Scientist: What surface does this 84-residue minibinder have to cover?

Colleague: A stretch of strands and neighbouring helices, mixing hydrophobic and polar side chains, on a DUF1307 domain-containing protein from Massilimicrobiota. All structures and binding outcomes here are computed, not measured.

Scientist: The target sequence is: MNKIKKILLAGMTCLLVGCGGVSSTTYTYEDSMTIPSDMIGAQEDVDVSGIEEMTLYYNDEKVDKLADTIEYTFDGEVSDEAKENVKGLLLDSFDTDEKGIVVKDISSSDKIGVSIEIDLTQVDKNNEILQMFNLNASDFNDDNTYPLNTLENALIQAGYEK

The starting binder is: MIRALLFLRDLRAFIVAFLYVADRNDLPVDEVIAKAEEFLERYLEERRAEIEDPEELEAFERNRERSLEEFRRELEEYRRERGQ

Structure prediction before any mutation:
């Protein structure tokens, strides 16, 4: 097991009632790592903290939209060039022509981040990129929604917290 | 194992980004790459050790192989861009 800090089990709680009658719930995954200074020739180690928030939008126990955000914070000497390279590679990892997926850069001065929105009613459920979001083609409902309990169980098994 | 897959993708990006830092500091790039590969292999071994379910383990190993191939491809592109 990674010895870097285990995050509290108390994750963010989502309001189950949203505008227009759509419910949502948010799952959080946090992790950190230390990049050894001797690996990068630095005076000190670089601590990297990451947080991912996955919001499921659902009605009648069926998910039709995901909103995922991933953010990284660096503690240590990291050049602007290195941060820009991380951002580029992170965005490229989600580069797709899938209609239902929208990727945005949400970086700020002290964070590198990406936002991914997935409209499940527009995606090809067989596209392999969906596996990155805990989705299996065989689990999709006939109307291209996804069972809420199935996805929640997959996230919990993957270590996300509600 | 989705957790291992998601974080592994981002770990590759961090390692490649730190190659640019090493280049700025005049470190031998091939030595930095060797250390990065050792760090990644240790990380993956630790995550693998946490998996007990055989189906989950098989999925992890398949994703690990794909991720390592992508990592090596990114390293080859990095070397080409730096005048390899």
């Amino acid at each position: 097991m990674n010895k870097i800090k285990k995050i509290l089990l108390a994750g963010m709680t989502c309001l189950l009632v949203g505008c227009g009658g759509v419910s949502s719930t948010t799952y959080t995954y946090e992790d950190s790592m230390t990049i050894p200074s001797d690996m990068i020739g630095a005076q000190e180690d670089v601590d990297v903290s990451g947080i991912e928030e996955m919001t499921l939008y659902y009605n009648d126990e069926k998910v039709d939209k995901l909103a995922d955000t991933i953010e990284y914070t660096f503690d240590g000497e990291v050049s602007d060039e290195a941060k820009e390279n991380v951002k580029g590679l992170l965005l490229d990892s989600f580069d797709t022509d899938e209609k239902g997926i929208v990727v945005k850069d949400i970086s700020s001065s002290d964070k590198i981040g990406v936002s991914i929105e997935i409209d499940l009613t527009q995606v090809d459920k067989n596209n392999e990129i969906l596996q990155m979001f805990n989705l299996n083609a065989s689990d999709f409902n006939d109307d291209n929604t996804y069972p809420l309990n199935t996805l929640e169980n997959a996230l919990i098994q993957a270590g996300y917290e509600k | 194992m989705i957790r291992a897959l998601l974080f592994l993708r981002d770990l590759r990006a961090f390692i490649v980004a730190f190659l640019y830092v090493a280049d700025r500091n005049d470190l031998p790039v091939d030595e930095v790459i060797a250390k990065a590969e050792e760090f990644l292999e240790r990380y993956l071994e630790e995550r693998r050790a946490e998996i007990e379910d055989p189906e989950e383990l098989e999925a992890f190993e398949r994703n690990r192989e794909r991720s390592l191939e992508e990592f090596r491809r990114e390293l080859e592109e990095y070397r080409r861009e730096r005048g390899q």

What would you anticipate from the binder mutations F7M, D10F, F18Y and V21I?

Colleague: A large predicted improvement, making this design the parent, the best so far and the base for further mutations. The starting binder cannot be placed reliably, but now its first helix settles onto the target. M7 lies against target D31, S32, M33, V48 and Y72, and F10 against V48, Y72, F74 and V86. Y18 meets target I40 and A82, and I21 meets E81 and A82. Replacing a charge with a ring plausibly suits the greasy patch around binder F10, though the mutations share the credit.

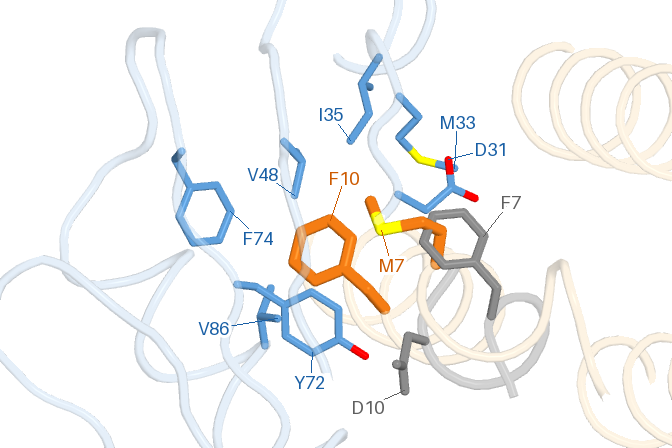
F7M and D10F near target M33, V48, Y72 and F74, with old side chains gray, new ones orange and target residues blue. Each close-up shows one of several predicted models, with close polar atoms joined by dashes; some don't hold up in repeat predictions, and the text doesn't count them.

Scientist: Give me a call on R42W: keep, cut, or indifferent?

Colleague: Cut; predicted binding is far worse. R42, in the binder's second helix, has no consistent target contact, yet with tryptophan the binder has no dependable placement. The contacts don't explain why.

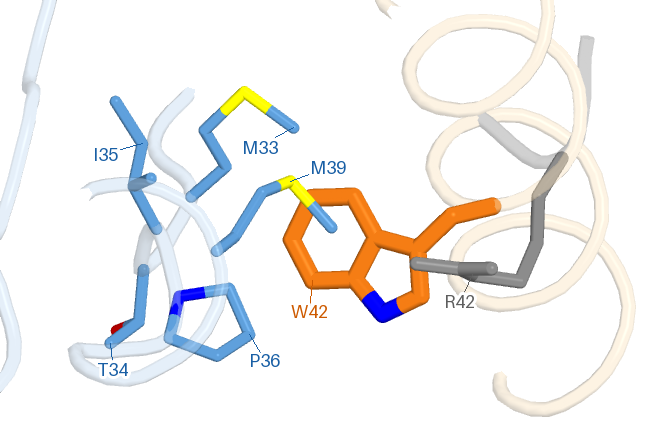
R42W with target M33, T34, I35, P36 and M39.

Scientist: Good or bad for binding: F14A?

Colleague: Bad, by prediction. On the first helix, F14 rests against target I35, I40, F74 and V86. Alanine holds none of these, and the binder shifts, its L6 losing target G50 and Y72. A methyl group is probably too small for this hydrophobic pocket.

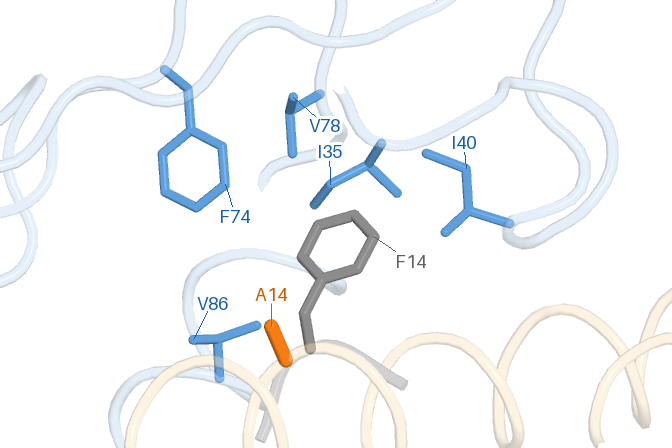
F14A with target I35, I40, F74 and V86.

Scientist: Compare A4N plus L6F with the parent: which binds more tightly?

Colleague: The variant is predicted to, and becomes the parent. In the binder's opening loop, A4 only grazes target Y29, whereas N4 hydrogen-bonds to Y29 and D31. On the first helix, F6 keeps leucine's contacts with target Y29, G50, I51, I70 and Y72 and adds E52. Binder M1 and I2 also gain backbone hydrogen bonds to target E52 and M132, respectively. Either mutation, or both, could be responsible.

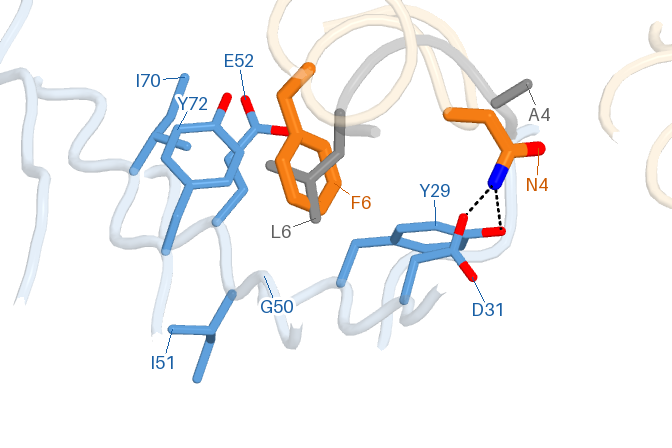
A4N and L6F with target Y29, D31, E52 and Y72.

Scientist: Would D53N help or hurt?

Colleague: Neither, really; predicted binding is about level, so the parent stays. Either side chain in this binder loop merely brushes target Q157, so the charge seems unimportant.

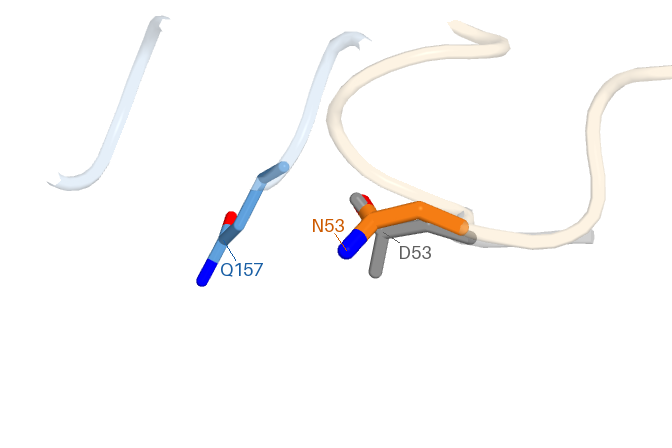
D53N with target Q157.

Scientist: What would you expect from R3I, L5N, F14M and F39I?

Colleague: A large predicted decline. I3 cannot make arginine's hydrogen bonds to target Y29 and the A158 backbone, and polar N5 gives up leucine's contact with target M132. M14 loses target F74, while I39, on the second helix, loses target M33 and T34. The damage may be cumulative.

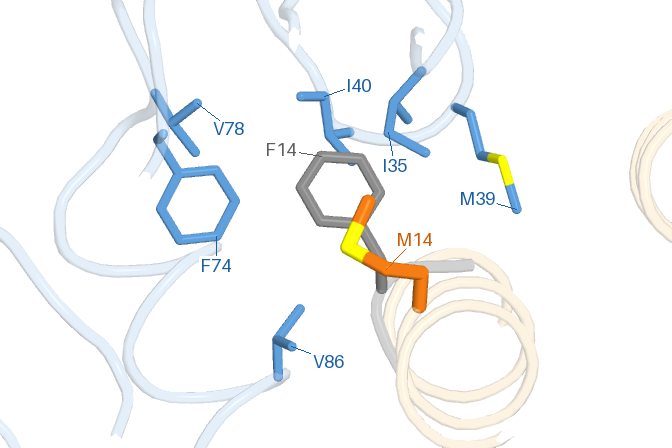
F14M with target I35, I40, F74 and V86.

Scientist: Keep or cut R9H with A36R?

Colleague: Cut; modelled binding falls sharply. On the first helix, R9 hydrogen-bonds to the side chain and backbone of target S93. Histidine stays against target F94 and M132 but loses those bonds, perhaps for lack of reach. On the second helix, R36 touches target M39 as alanine does, while binder K35 loses it. Neither mutation can be blamed alone.

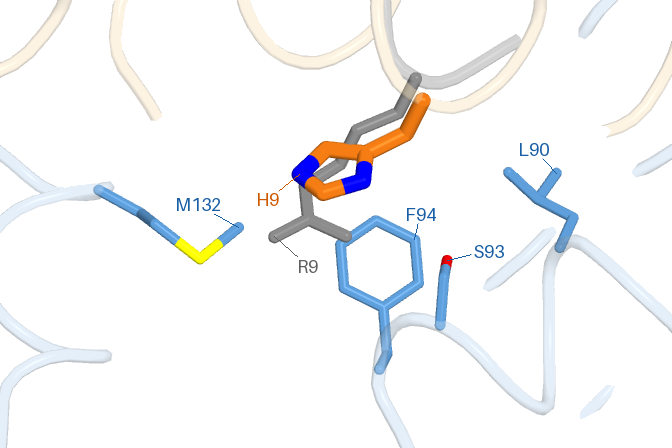
R9H with target L90, S93, F94 and M132.

Scientist: Good or bad: F14E, I21K, F39W and Y43K?

Colleague: Very bad in the prediction, with no trustworthy bound arrangement. In the parent, I21 touches target A82, F39 covers target M33, T34, P36 and M39, and Y43 hydrogen-bonds to target D31. Burying glutamate in the pocket that binder F14 fills is probably costly, but the other mutations may contribute.

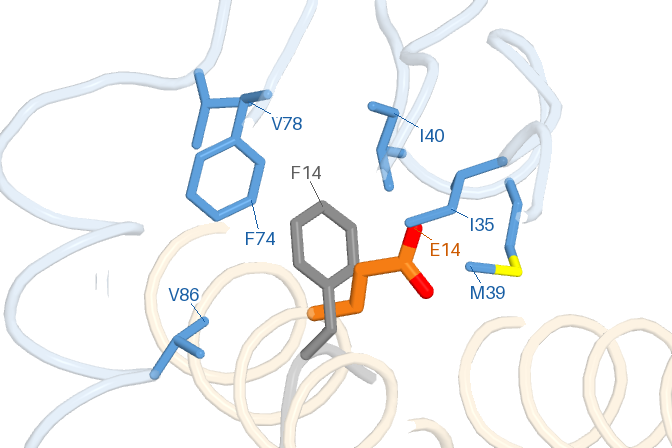
F14E laid onto the parent's pose, with target I35, I40, F74 and V86.

Scientist: Which binds more tightly, the parent or a design with F6P, M7W, A36M and F39L?

Colleague: The parent, by a wide predicted margin. The binder moves, and P6 touches target Y29 and Y160, abandoning I70 and Y72. W7 only skims target Y29 and D31, while M36 and L39 scarcely reach target M39. Proline may distort the start of the helix, and tryptophan may be too bulky for methionine's place.

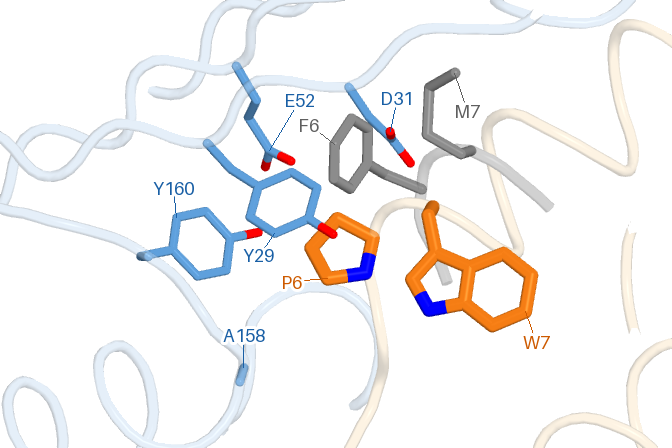
F6P and M7W, with the old binder laid onto the new pose, near target Y29, D31 and Y160.

Scientist: Would M1Y, R3V, F6Y and I21S help or hurt?

Colleague: Hurt, and badly, the prediction says. Binder M1 nestles against target I70, F94, M132 and F133 and forms backbone hydrogen bonds nearby; Y1 finds no lasting partner. V3 loses arginine's hydrogen bonds, Y6 leaves the target strands, and S21 leaves target A82. Since the whole binder shifts, individual causes are unclear.

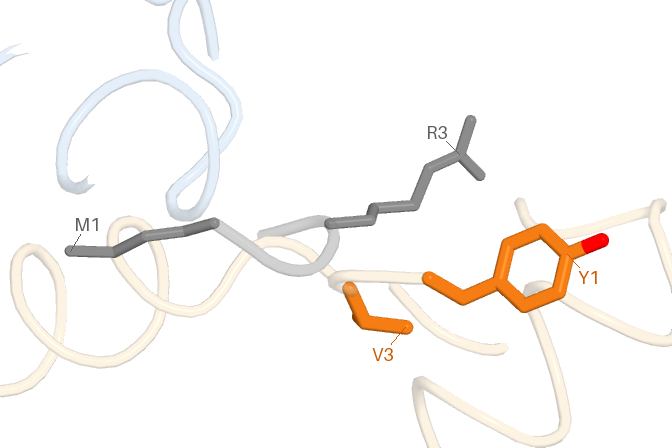
M1Y and R3V, with the old binder laid onto the new pose and no target residue close enough to draw.

Scientist: What do you anticipate for F10Y with A17N?

Colleague: A decline in computed binding. Y10 keeps target Y72 but trades V48, F74 and V86 for L90 and a hydrogen bond to the I112 backbone. Further along the first helix, N17 hydrogen-bonds to target N85, which alanine simply leans on. The binder shifts, possibly to satisfy these polar groups, and its M1 loses target E52 and I70.

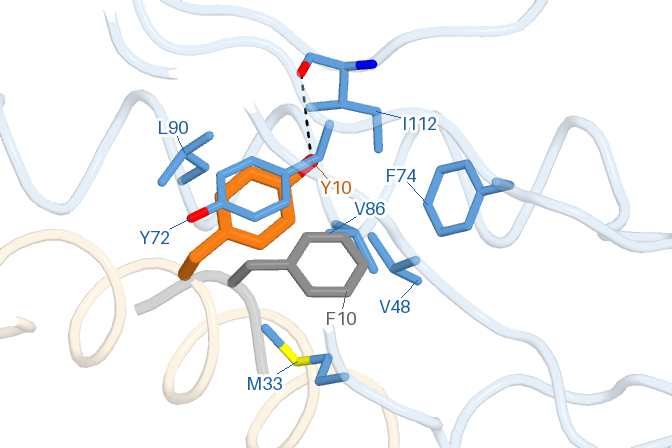
F10Y with target Y72, F74, V86, L90 and I112.

Scientist: Your call on F6L with A17S?

Colleague: Cut; predicted binding worsens. L6 keeps most of the ring's contacts but loses target Y29, and binder M1 again loses target E52 and I70. S17 hydrogen-bonds to target N85 and the A82 backbone but lets go of V86. The new bonds apparently don't repay those losses.

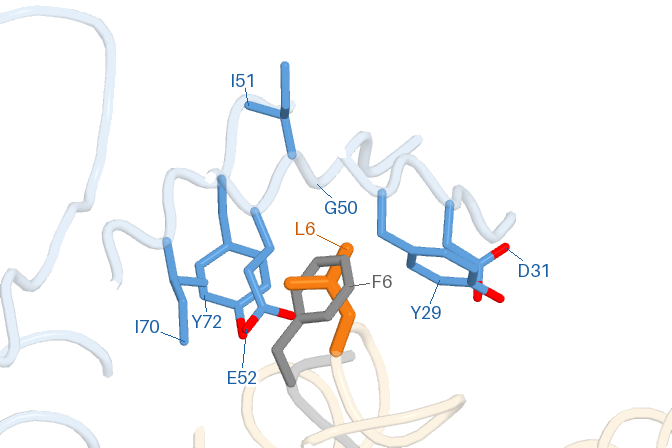
F6L with target Y29, E52, I70 and Y72.

Scientist: Good or bad for binding: V16F?

Colleague: Good, by prediction, and this design becomes the parent. On the first helix, V16 sits against target L89; phenylalanine hardly touches it, but binder Y20 now does. The benefit may be indirect, as the ring's own contacts don't explain it.

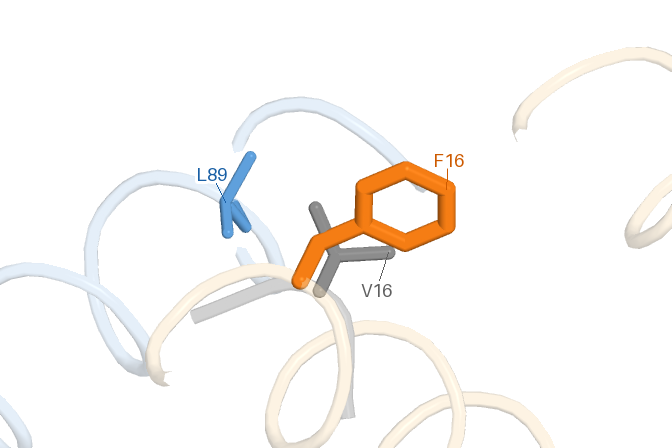
V16F with target L89.

Scientist: Compare F14M, Y18L, A36F and R47H with that parent: which binds more tightly?

Colleague: The parent is expected to, by far; the variant has no convincing placement. The mutations remove the binder's F14 and Y18 rings from around target I40, add bulk beside target M39, and replace R47, which forms a salt bridge from the second helix to target D31. Histidine, shorter and mostly neutral, is probably a poor substitute, but its share is unknown.

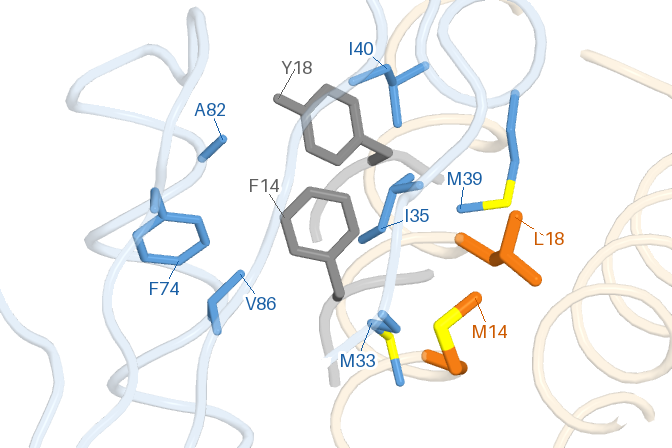
F14M and Y18L laid onto the parent's pose, with target I35, I40, F74 and A82.

Scientist: Would L11A with A17S help or hurt?

Colleague: Hurt, according to the prediction. On the first helix, A11 still touches target M33, as leucine does. S17 again bonds to target N85 and loses V86, while binder Y18 loses target I40 and A82, and binder Y20 loses target L89. Every design with a polar residue at 17 fares worse, though each carries another mutation.

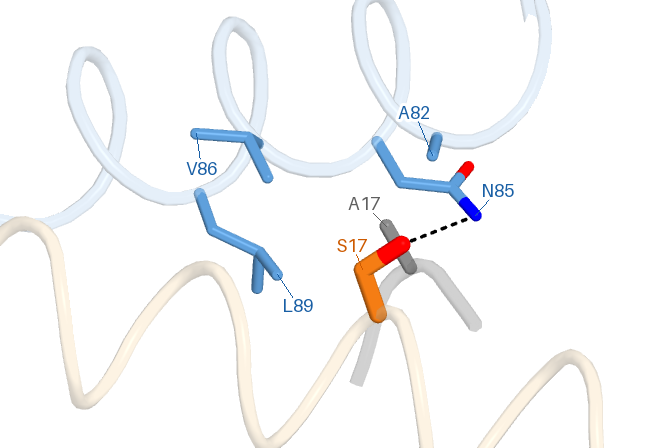
A17S with target A82, N85, V86 and L89.

Scientist: If you tried F6V, what would you anticipate?

Colleague: A predicted decline. F6 spans target Y29, G50, E52, I70 and Y72, with a backbone hydrogen bond to Y72. Valine retains only I70, and binder M7 loses target S32. A short, branched side chain probably cannot bridge these strands.

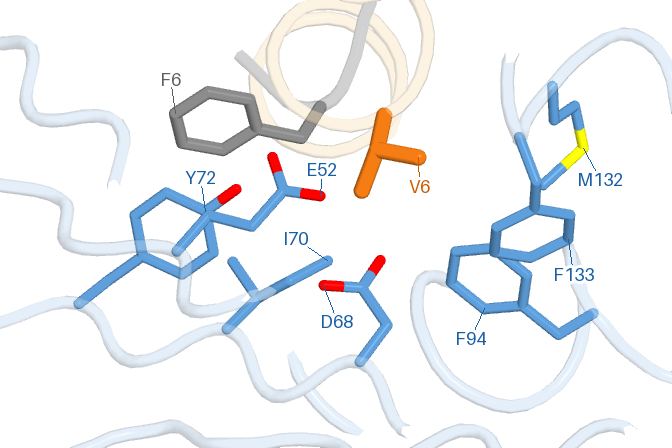
F6V with target E52, I70 and Y72.

Scientist: Which design comes out best overall?

Colleague: The one carrying A4N, L6F, F7M, D10F, V16F, F18Y and V21I. It is predicted to bind far better than the start, with moderate confidence in its interface. Its sequence is: MIRNLFMLRFLRAFIFAYLYIADRNDLPVDEVIAKAEEFLERYLEERRAEIEDPEELEAFERNRERSLEEFRRELEEYRRERGQ

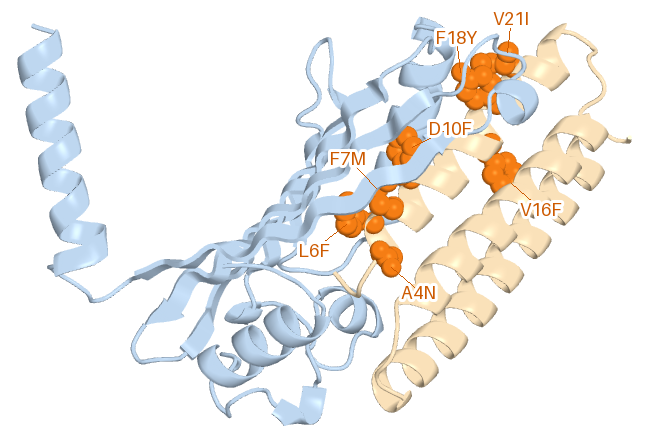
The final complex, target pale blue and binder pale orange, with side chains that differ from the start as orange spheres.

Scientist: So what does this target want from a binder?

Colleague: The predictions favor a largely hydrophobic face on the first helix: F6 across the target strands, F10 against target V48, Y72 and F74, and F14 between target I35, I40 and V86. Single mutations support large rings at binder positions 6 and 14, and phenylalanine over valine at 16.

The other preferences are less certain because they come from combined mutations. They include flexible M1 and M7, small A17, and Y18 and I21 near target A82, with binder F39 covering target M33 and M39. Around this core, the predictions favor long polar side chains, with binder R9 reaching target S93, and binder Y43 and R47 reaching target D31.

They argue against shrinking binder F6 or F14, placing tryptophan at 42 and, more tentatively, trading hydrophobic contact for hydrogen bonds at 10 or 17.